Antibody variants against a HicA family toxin

The target is a bacterial addiction module toxin of the HicA family.

Target sequence: MGRLAGFSYRQIIKILKTFGFVFHRQAAGSHEIWFNPESNSYTTIPNHSGDMPEGTLRAILKQGGIEPEDFLSRS

Starting antibody Fv, with VH and VL each numbered sequentially: VH: QVQLVQSGAEVKKPGASVKVSCKGSGYTLTGYLFHWVRQAPGQRLEWIGEILIERGKAKYNQKFKGRVTLTVDISASTAYMELSSLRSEDTAVYYCARLVIADDDRVKYIWGQGTLVTVSS VL: DVVMTQSPLSLPVTPGEPASISCRSSQSVLNGAGINALNWYLQKPGQSPQLLIYGAYRRASGVPDRFSGSGSGTDFTLKISRVEAEDVGVYYCMQFLQAPHTFGQGTKVEIK

Structure prediction before any mutation:
């Protein structure tokens, strides 16, 4: 069980907002485009129930330019 | 309430350095950059650079390459901009800014009040 | 560097009338997600700048709905549907697609 396990969609977007990400638009399926108007970073987040798979959260953070340690420090 | 308070005005001679501080108050972590912008008299706004709060990693406008250093002291909630080898054209008001996400989930920037740096012989 | 060009540079207005400011970039500011990395700022006399519009059209917190932004790629417009006395100041567009982030020349809006 890695350090990025056990986060729900709601918990993830709450933390990403503290980095300056805001919802931009709906994409295909359950996917959402989130945009940081400070850094011009963006990332794609699936909006589904239950815990986000750890690999998916890792990909969300990598695409958004957020280090896992920084994400966890704001959890 | 997040606020940014900058250090006071500075008068410098050519060749000197200046270090402007930008102290934040408030405990909500929002955004992850301190931004620095300046405005010379009668001129447009000019981006100096930005620094990651947690990492202290900075990006610079290459116009200032080698002359500007941005740092952050997280424990003091203070960012610093140091500009060396000052020239008369560096006379400007220097601003710091941070992004916040307001309670309405909309974007806002909090700006410092500005620091006038005057470079004259 | 991406060059941002505003017009007009001076815009005298009558209170209650609309105002329109153009901003053109020397290259597209559309990012990989189809979002324009383009902000609008207002600097009121004697004050620090304030964000009005981000992402070309989204209003910042606290900004009245008389302010709207439009455009994509290289051509952008800020509109004020009914100018009020508090809207005087210098308006800047700014691209943040790539460093260095660059501002337009500014458009000075004043009451005639």
């Amino acid at each position: 069980m890695g350090r990025l396990a056990g986060f729900s969609y709601r918990q993830i977007i709450k933390i990403l907002k503290t980095f300056g990400f805001v919802f931009h638009r709906q994409a295909a399926g359950s996917h959402e485009i989130w945009f940081n108007p400070e850094s011009n970073s963006y990332t794609t987040i699936p909006n589904h129930s239950g815990d986000m798979p750890e690999g998916t959260l890792r990909a969300i953070l990598k695409q958004g330019g957020i280090e896992p340690e920084d994400f966890l420090s704001r959890s | 309430q997040v606020q940014l308070v900058q250090s006071g005005a500075e008068v410098k001679k050519p060749g000197a350095s200046v270090k402007v501080s930008c102290k934040g108050s408030g405990y909500t972590l929002t955004g992850y950059l301190f931004h620095w912008v300046r405005q010379a008299p009668g001129q447009r706004l000019e981006w100096i650079g930005e620094i990651l709060i947690e990492r202290g990693k900075a990006k610079y406008n290459q116009k200032f390459k080698g002359r500007v250093t941005l740092t952050v002291d997280i424990s003091a909630s203070t960012a610093y901009m140091e500009l060396s080898s000052l020239r008369s054209e560096d006379t400007a008001v220097y601003y710091c800014a941070r992004l916040v996400i307001a309670d309405d989930d909309r974007v806002k920037y909090i700006w410092g009040q500005g620091t006038l740096v005057t470079v004259s012989s | 560097d991406v060059v941002m060009t505003q017009s007009p540079l001076s815009l005298p207005v009558t209170p209650g009338e609309p105002a329109s400011i153009s901003c053109r970039s020397s290259q597209s500011v559309l990012n990989g997600a189809g979002i324009n990395a383009l902000n609008w700022y207002l600097q009121k006399p004697g004050q620090s700048p304030q964000l009005l519009i981000y992402g070309a059209y989204r209003r910042a917190s606290g900004v009245p709905d008389r302010f709207s932004g439009s455009g994509s790629g290289t051509d952008f417009t800020l509109k004020i549907s009914r100018v009020e006395a508090e809207d005087v100041g210098v308006y800047y567009c700014m691209q943040f697609l790539q460093a260095p982030h660059t501002f337009g020349q500014g458009t000075k809006v004043e009451i005639k």

None of these binders has been made or tested, so every structure and binding effect is a prediction.

The first trial changes VL Ile35 to Asn and VL Phe96 to His. The isoleucine rests against target His24 and Phe35, and the phenylalanine against target Phe35, Pro37 and Asn40. Is this a favourable change? No, it is predicted to be highly unfavourable, and the starting design remains the parent. The variant cannot be placed reliably on the target. Polar replacements probably suit this largely hydrophobic patch poorly, though their effects cannot be separated.

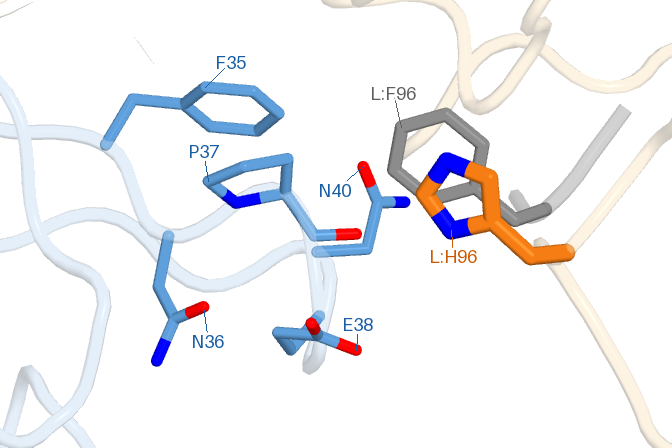
VL Phe96 to His near target Phe35, Pro37 and Asn40, with the old side chain gray, the new one orange and target residues blue. These views use one predicted model apiece and draw its polar contacts as dashes; the description keeps to bonds found in a majority of the models.

VH Glu54 touches target Asp70 and forms a salt bridge with Arg74, while VL Ala37 grazes target Asn40. Do VH Glu54 to His and VL Ala37 to Ser make a better or a worse binder? Neither: predicted binding stays comparable, and the parent stands. Histidine keeps the Asp70 contact without the salt bridge, and serine hydrogen-bonds to Asn40. The gain may offset the loss, or both may matter little.

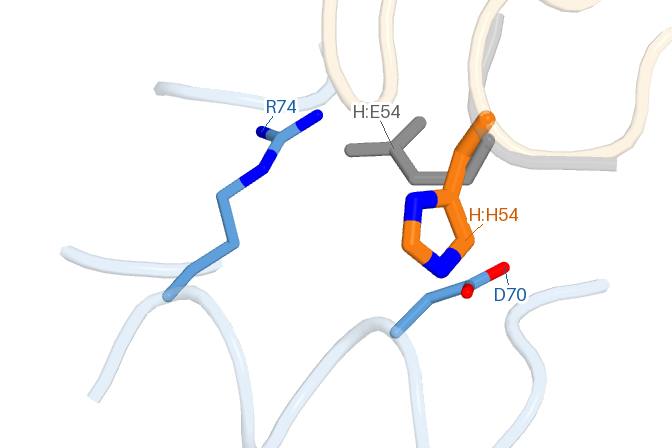
VH Glu54 to His beside target Asp70 and Arg74.

VH Arg55 lies against target Glu67 and pairs with Asp70. Does VH Arg55 to Tyr damage binding? It does: predicted binding suffers badly, and the mutation is dropped. No dependable bound structure emerges, but a neutral ring is plausibly a poor substitute for a positive charge beside these acidic residues.

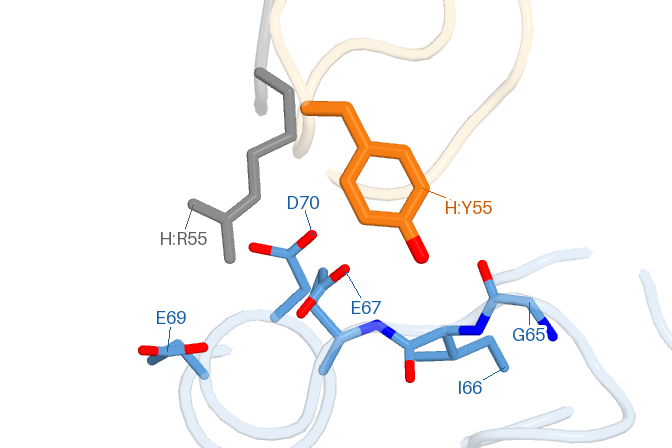
VH Arg55 to Tyr, overlaid on the parent's pose, near target Glu67 and Asp70.

VH Asp105 forms a salt bridge with target Lys17, and VL Asn31 hydrogen-bonds to target Asn40 and touches Tyr42. Does combining VH Asp105 to Phe with VL Asn31 to Met improve binding? No, it makes predicted binding worse. Phenylalanine only brushes Lys17, while methionine lies along target Asn40, Ser41 and Tyr42. Neighbouring VL residues gain contacts, apparently too little to repay the lost polar interactions. Either mutation could be responsible, and neither is kept.

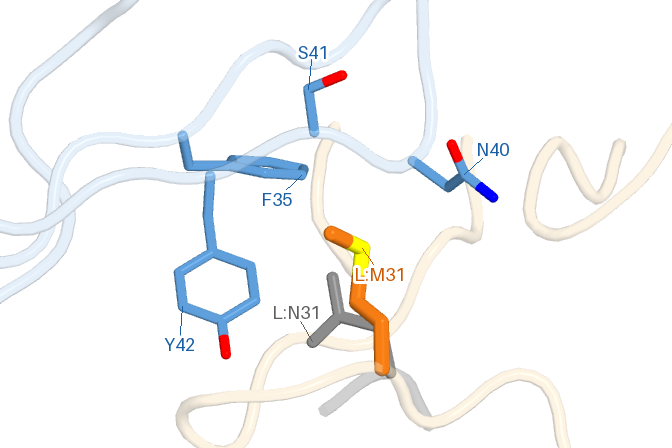
VL Asn31 to Met beside target Asn40, Ser41 and Tyr42.

VH Gly31 hydrogen-bonds through its backbone to target Thr18 and Arg74. How does the VH Gly31 to Arg variant bind compared with the parent? It is expected to bind about as well, so glycine stays. Arginine keeps the backbone bond to Arg74, leans on that residue and bonds to target Ser73. The Thr18 bond disappears, as does one from VH Tyr32 to target Glu38, suggesting an even trade.

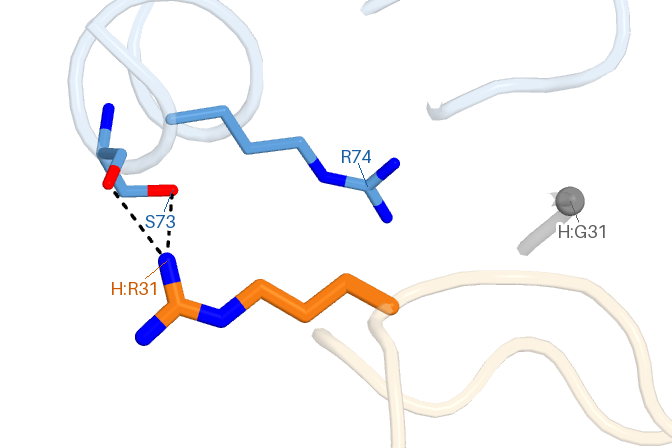
VH Gly31 to Arg near target Ser73 and Arg74, with the parent overlaid on the new pose.

VH Thr30 only just reaches target Thr18. True or false: would VH Thr30 to Asn outperform the parent? False, the two are predicted to tie, and the parent stays. Asparagine finds no lasting contact, and there was probably little to lose at this edge of the interface.

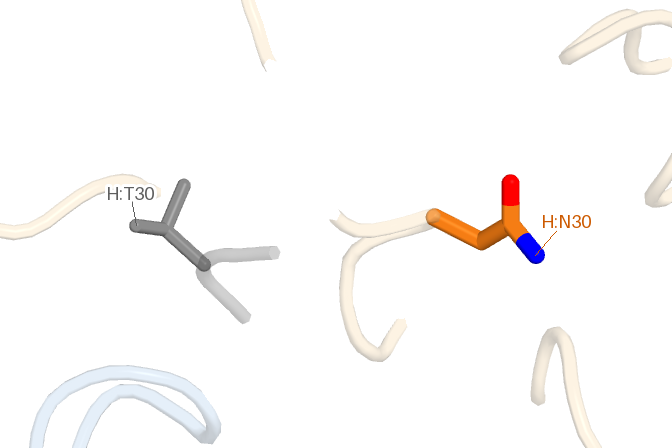
VH Thr30 to Asn, with the parent overlaid on the new pose.

VL Ile35 sits against the rings of target His24 and Phe35. Is VL Ile35 to His a favourable change on its own? No, the prediction is strongly unfavourable, and isoleucine stays. The variant has no reliable placement on the target. Together with the earlier asparagine variant, this suggests a need for a compact, nonpolar side chain.

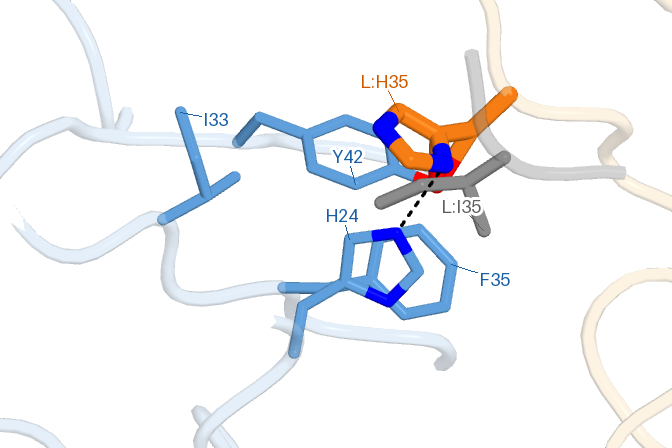
VL Ile35 to His among target His24, Ile33, Phe35 and Tyr42.

VL Arg58 touches target His24 and hydrogen-bonds to both its backbone and its side chain. Does VL Arg58 to Thr make a better or a worse binder? A better one, by prediction, and it becomes the parent. Threonine makes no consistent contact with the target, so the contacts do not explain the gain.

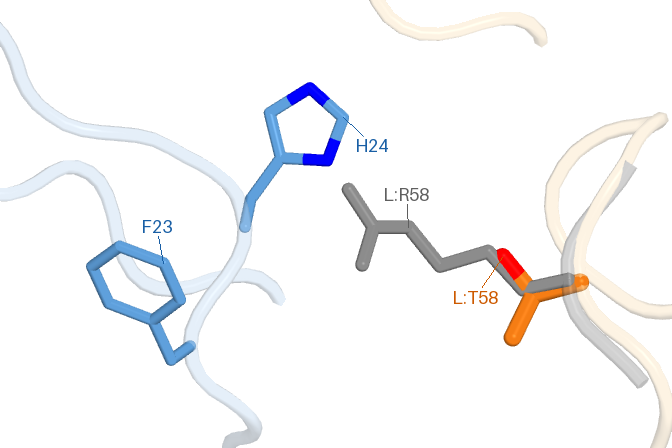
VL Arg58 to Thr near target Phe23 and His24.

VH Leu33 rests on target Glu38. Does VH Leu33 to Arg damage binding? It doesn't: predicted binding improves, and the mutation is carried forward. Arginine preserves the packing and adds a salt bridge to Glu38, while VH Tyr32 gains contact with target Asp70. The likely benefit is that the glutamate now has an opposite charge beside it in place of a hydrocarbon.

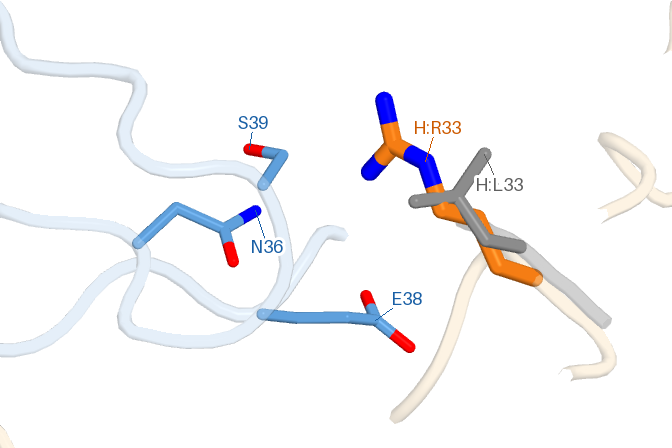
VH Leu33 to Arg beside target Asn36, Glu38 and Ser39.

In this parent, VL Ile35 still meets target His24 and Phe35. Does VL Ile35 to Tyr improve binding? No, it makes predicted binding far worse and is discarded. Tyrosine reaches the same residues, and new backbone hydrogen bonds form nearby, but VL Asn31 loses its packing against target Asn40 and Tyr42. The larger ring may disturb how the loop sits.

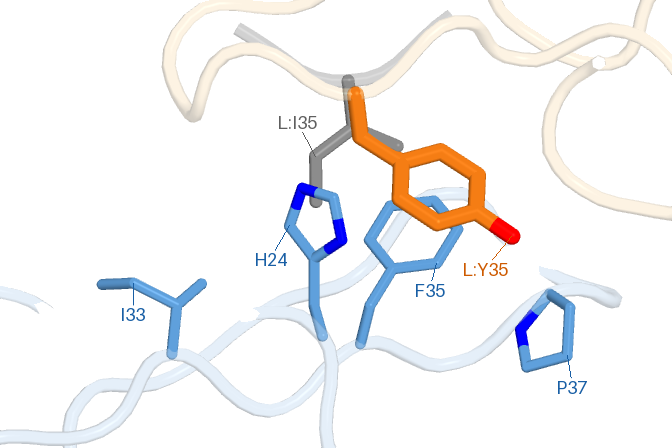
VL Ile35 to Tyr among target His24, Ile33, Phe35 and Pro37.

VH Glu54 contacts target Asp70 and pairs with Arg74. How does the VH Glu54 to Trp variant compare with the parent? It is predicted to bind more weakly, so glutamate stays. Tryptophan lies against Arg74, with neither the salt bridge nor the Asp70 contact. Since the histidine variant tolerates losing that bridge, bulk or the missing Asp70 contact may matter alongside charge.

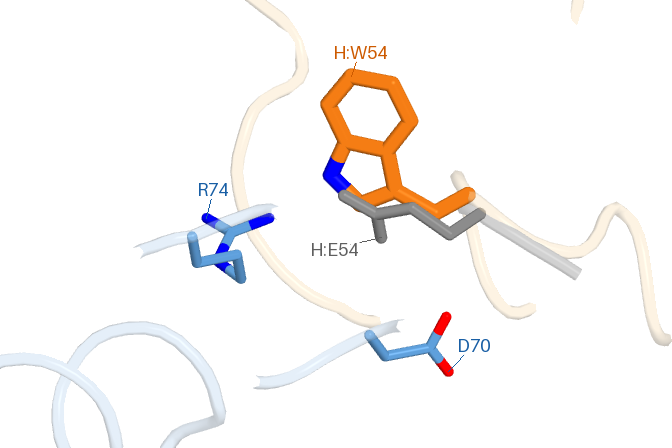
VH Glu54 to Trp beside target Asp70 and Arg74.

VH Arg33 lies along target Glu38 and forms a salt bridge with it. True or false: would VH Arg33 to Ile outperform the parent? False, it is expected to underperform, and arginine is retained. Isoleucine touches target Glu38 and Ser39, much as the starting leucine does. Both nonpolar residues trail arginine, which points to the value of the charge pair.

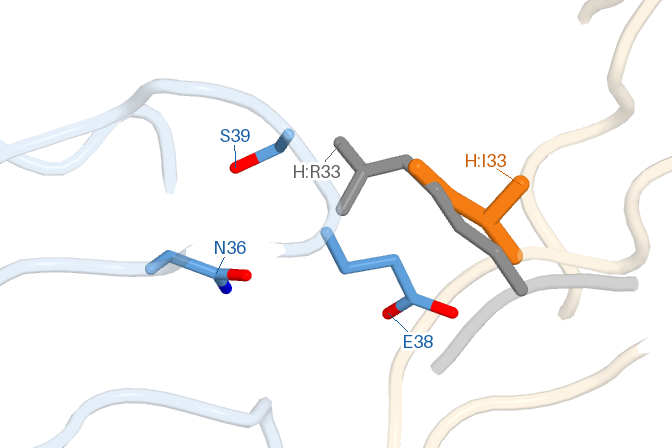
VH Arg33 to Ile beside target Asn36, Glu38 and Ser39.

VH Tyr32 touches target Phe19 and Asp70, hydrogen-bonding to the latter, and VL Leu97 skims target Asn40. Is VH Tyr32 to Arg with VL Leu97 to Gly a favourable change? Yes, it is predicted to be favourable, and both mutations enter the parent. Arginine keeps the Phe19 contact, forms a salt bridge with Asp70 and bonds to the backbone of target Gly65, while its own backbone bonds to target Glu38. These gains may outweigh its closeness to the positive target Arg74. Glycine still hardly meets Asn40, but this trial alone cannot divide the credit.

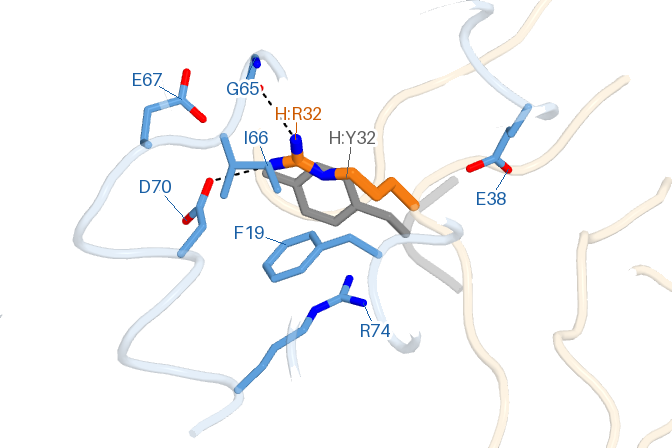
VH Tyr32 to Arg among target Phe19, Glu38, Gly65, Asp70 and Arg74.

VH Arg32 now engages target Phe19, Glu38, Gly65 and Asp70. Does VH Arg32 to Tyr, with VL Gly97 left in place, make a better or a worse binder? A worse one, by prediction, so arginine stays. Tyrosine holds only the Phe19 contact, and VH Arg33 loses a backbone bond to Glu38. This isolates a contribution from VH Arg32, probably through its charge and hydrogen bonds.

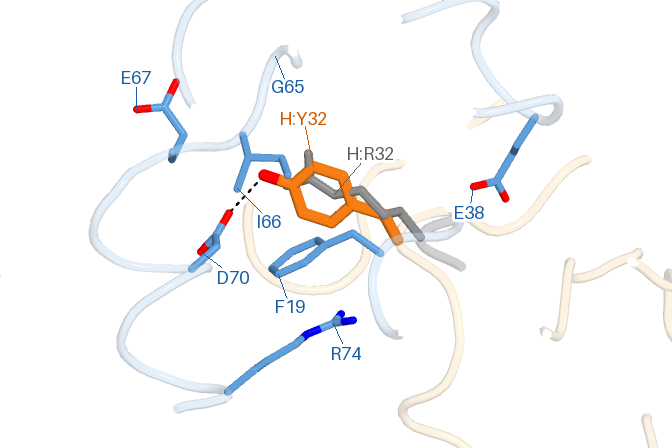
VH Arg32 to Tyr among target Phe19, Glu38, Gly65, Asp70 and Arg74.

VH Glu54 meets target Asp70 and Arg74, and VH Val107 rests on target Pro37. Does VH Glu54 to Ile with VH Val107 to Ile damage binding? It does: predicted binding suffers, and neither is kept. VH Ile107 retains the proline contact, but VH Ile54 merely grazes target Ser73, and VH Gly31 and VH Arg32 lose bonds to the target backbone. That makes VH position 54 the likelier cause, although it is not isolated.

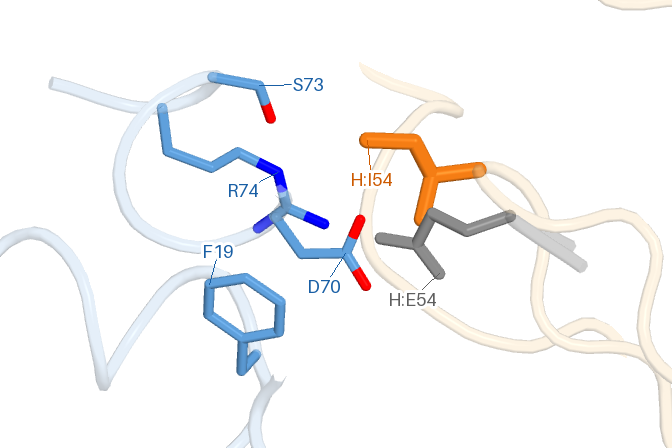
VH Glu54 to Ile near target Asp70, Ser73 and Arg74.

VH aside, the parent still carries VL Thr58, which has no regular partner on the target. Does VL Thr58 to Arg improve binding? No, it is predicted to be roughly neutral, and threonine stays. Arginine recovers its packing and hydrogen bonds with target His24 to no evident benefit. Threonine's earlier advantage may therefore depend on the rest of the sequence.

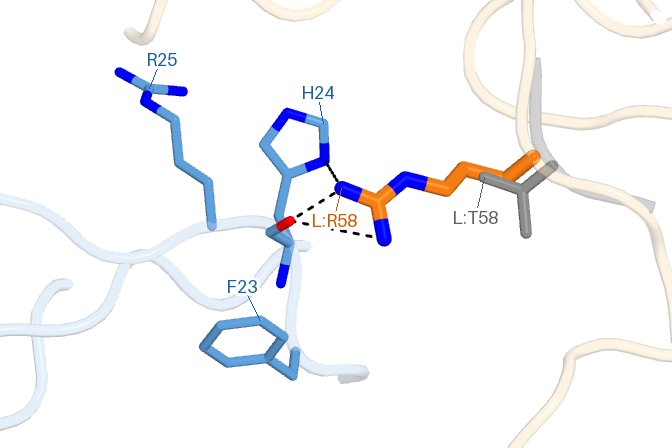
VL Thr58 to Arg near target Phe23, His24 and Arg25.

VL Tyr57 makes no sustained contact with the target. How does the VL Tyr57 to Ser variant compare with the parent? Its computed binding is about the same, and the parent stands. Serine also stays out of contact, which probably explains the tolerance.

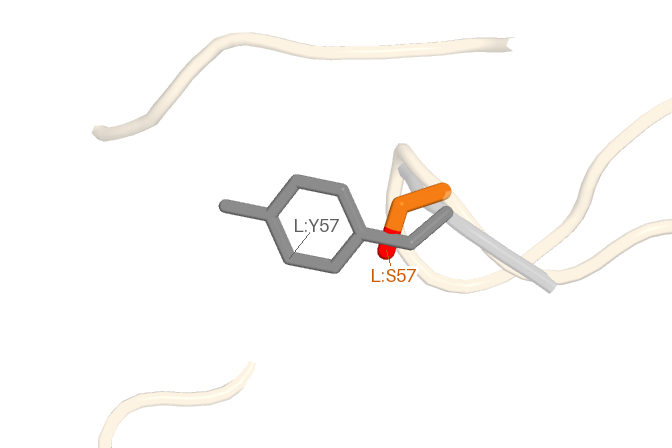
VL Tyr57 to Ser, with no target residue close enough to draw.

The best design overall carries VH Tyr32 to Arg, VH Leu33 to Arg, VL Arg58 to Thr and VL Leu97 to Gly. It is predicted to bind far better than the start, with a confidently modelled interface.

Final sequence: VH: QVQLVQSGAEVKKPGASVKVSCKGSGYTLTGRRFHWVRQAPGQRLEWIGEILIERGKAKYNQKFKGRVTLTVDISASTAYMELSSLRSEDTAVYYCARLVIADDDRVKYIWGQGTLVTVSS VL: DVVMTQSPLSLPVTPGEPASISCRSSQSVLNGAGINALNWYLQKPGQSPQLLIYGAYTRASGVPDRFSGSGSGTDFTLKISRVEAEDVGVYYCMQFGQAPHTFGQGTKVEIK

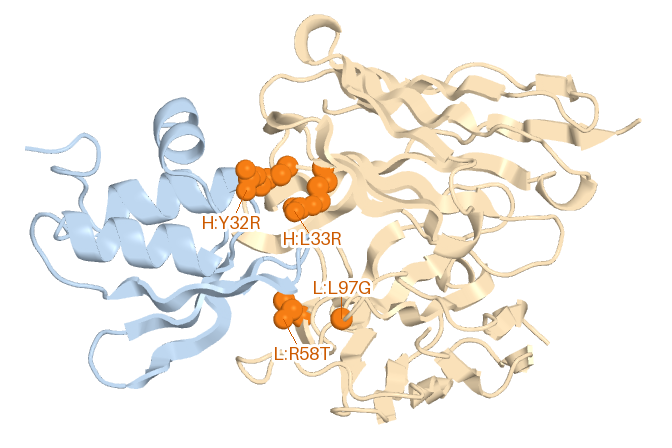
The final complex, with the target pale blue, the binder pale orange and side chains that differ from the start as orange spheres.

Against this target, the predictions favour positive side chains facing its acidic residues: VH Arg33 at Glu38, and VH Arg32 and VH Arg55 at Asp70. Each uncharged alternative tried there fares worse. They also support keeping VH Glu54 opposite target Arg74, although histidine is tolerated in a paired change. The evidence for acidic VH Asp105 at target Lys17 and polar VL Asn31 at target Asn40 is less direct, since they are only changed together.

Around target Phe35 and Pro37, the predictions favour closely fitted nonpolar packing, most clearly from VL Ile35 and probably from aromatic VL Phe96. VH positions 30 and 31 and VL positions 57 and 58 look more forgiving. The changes to avoid are polar or aromatic residues at VL position 35, large hydrophobic residues at VH position 54, and the loss of an arginine that pairs with a target acid.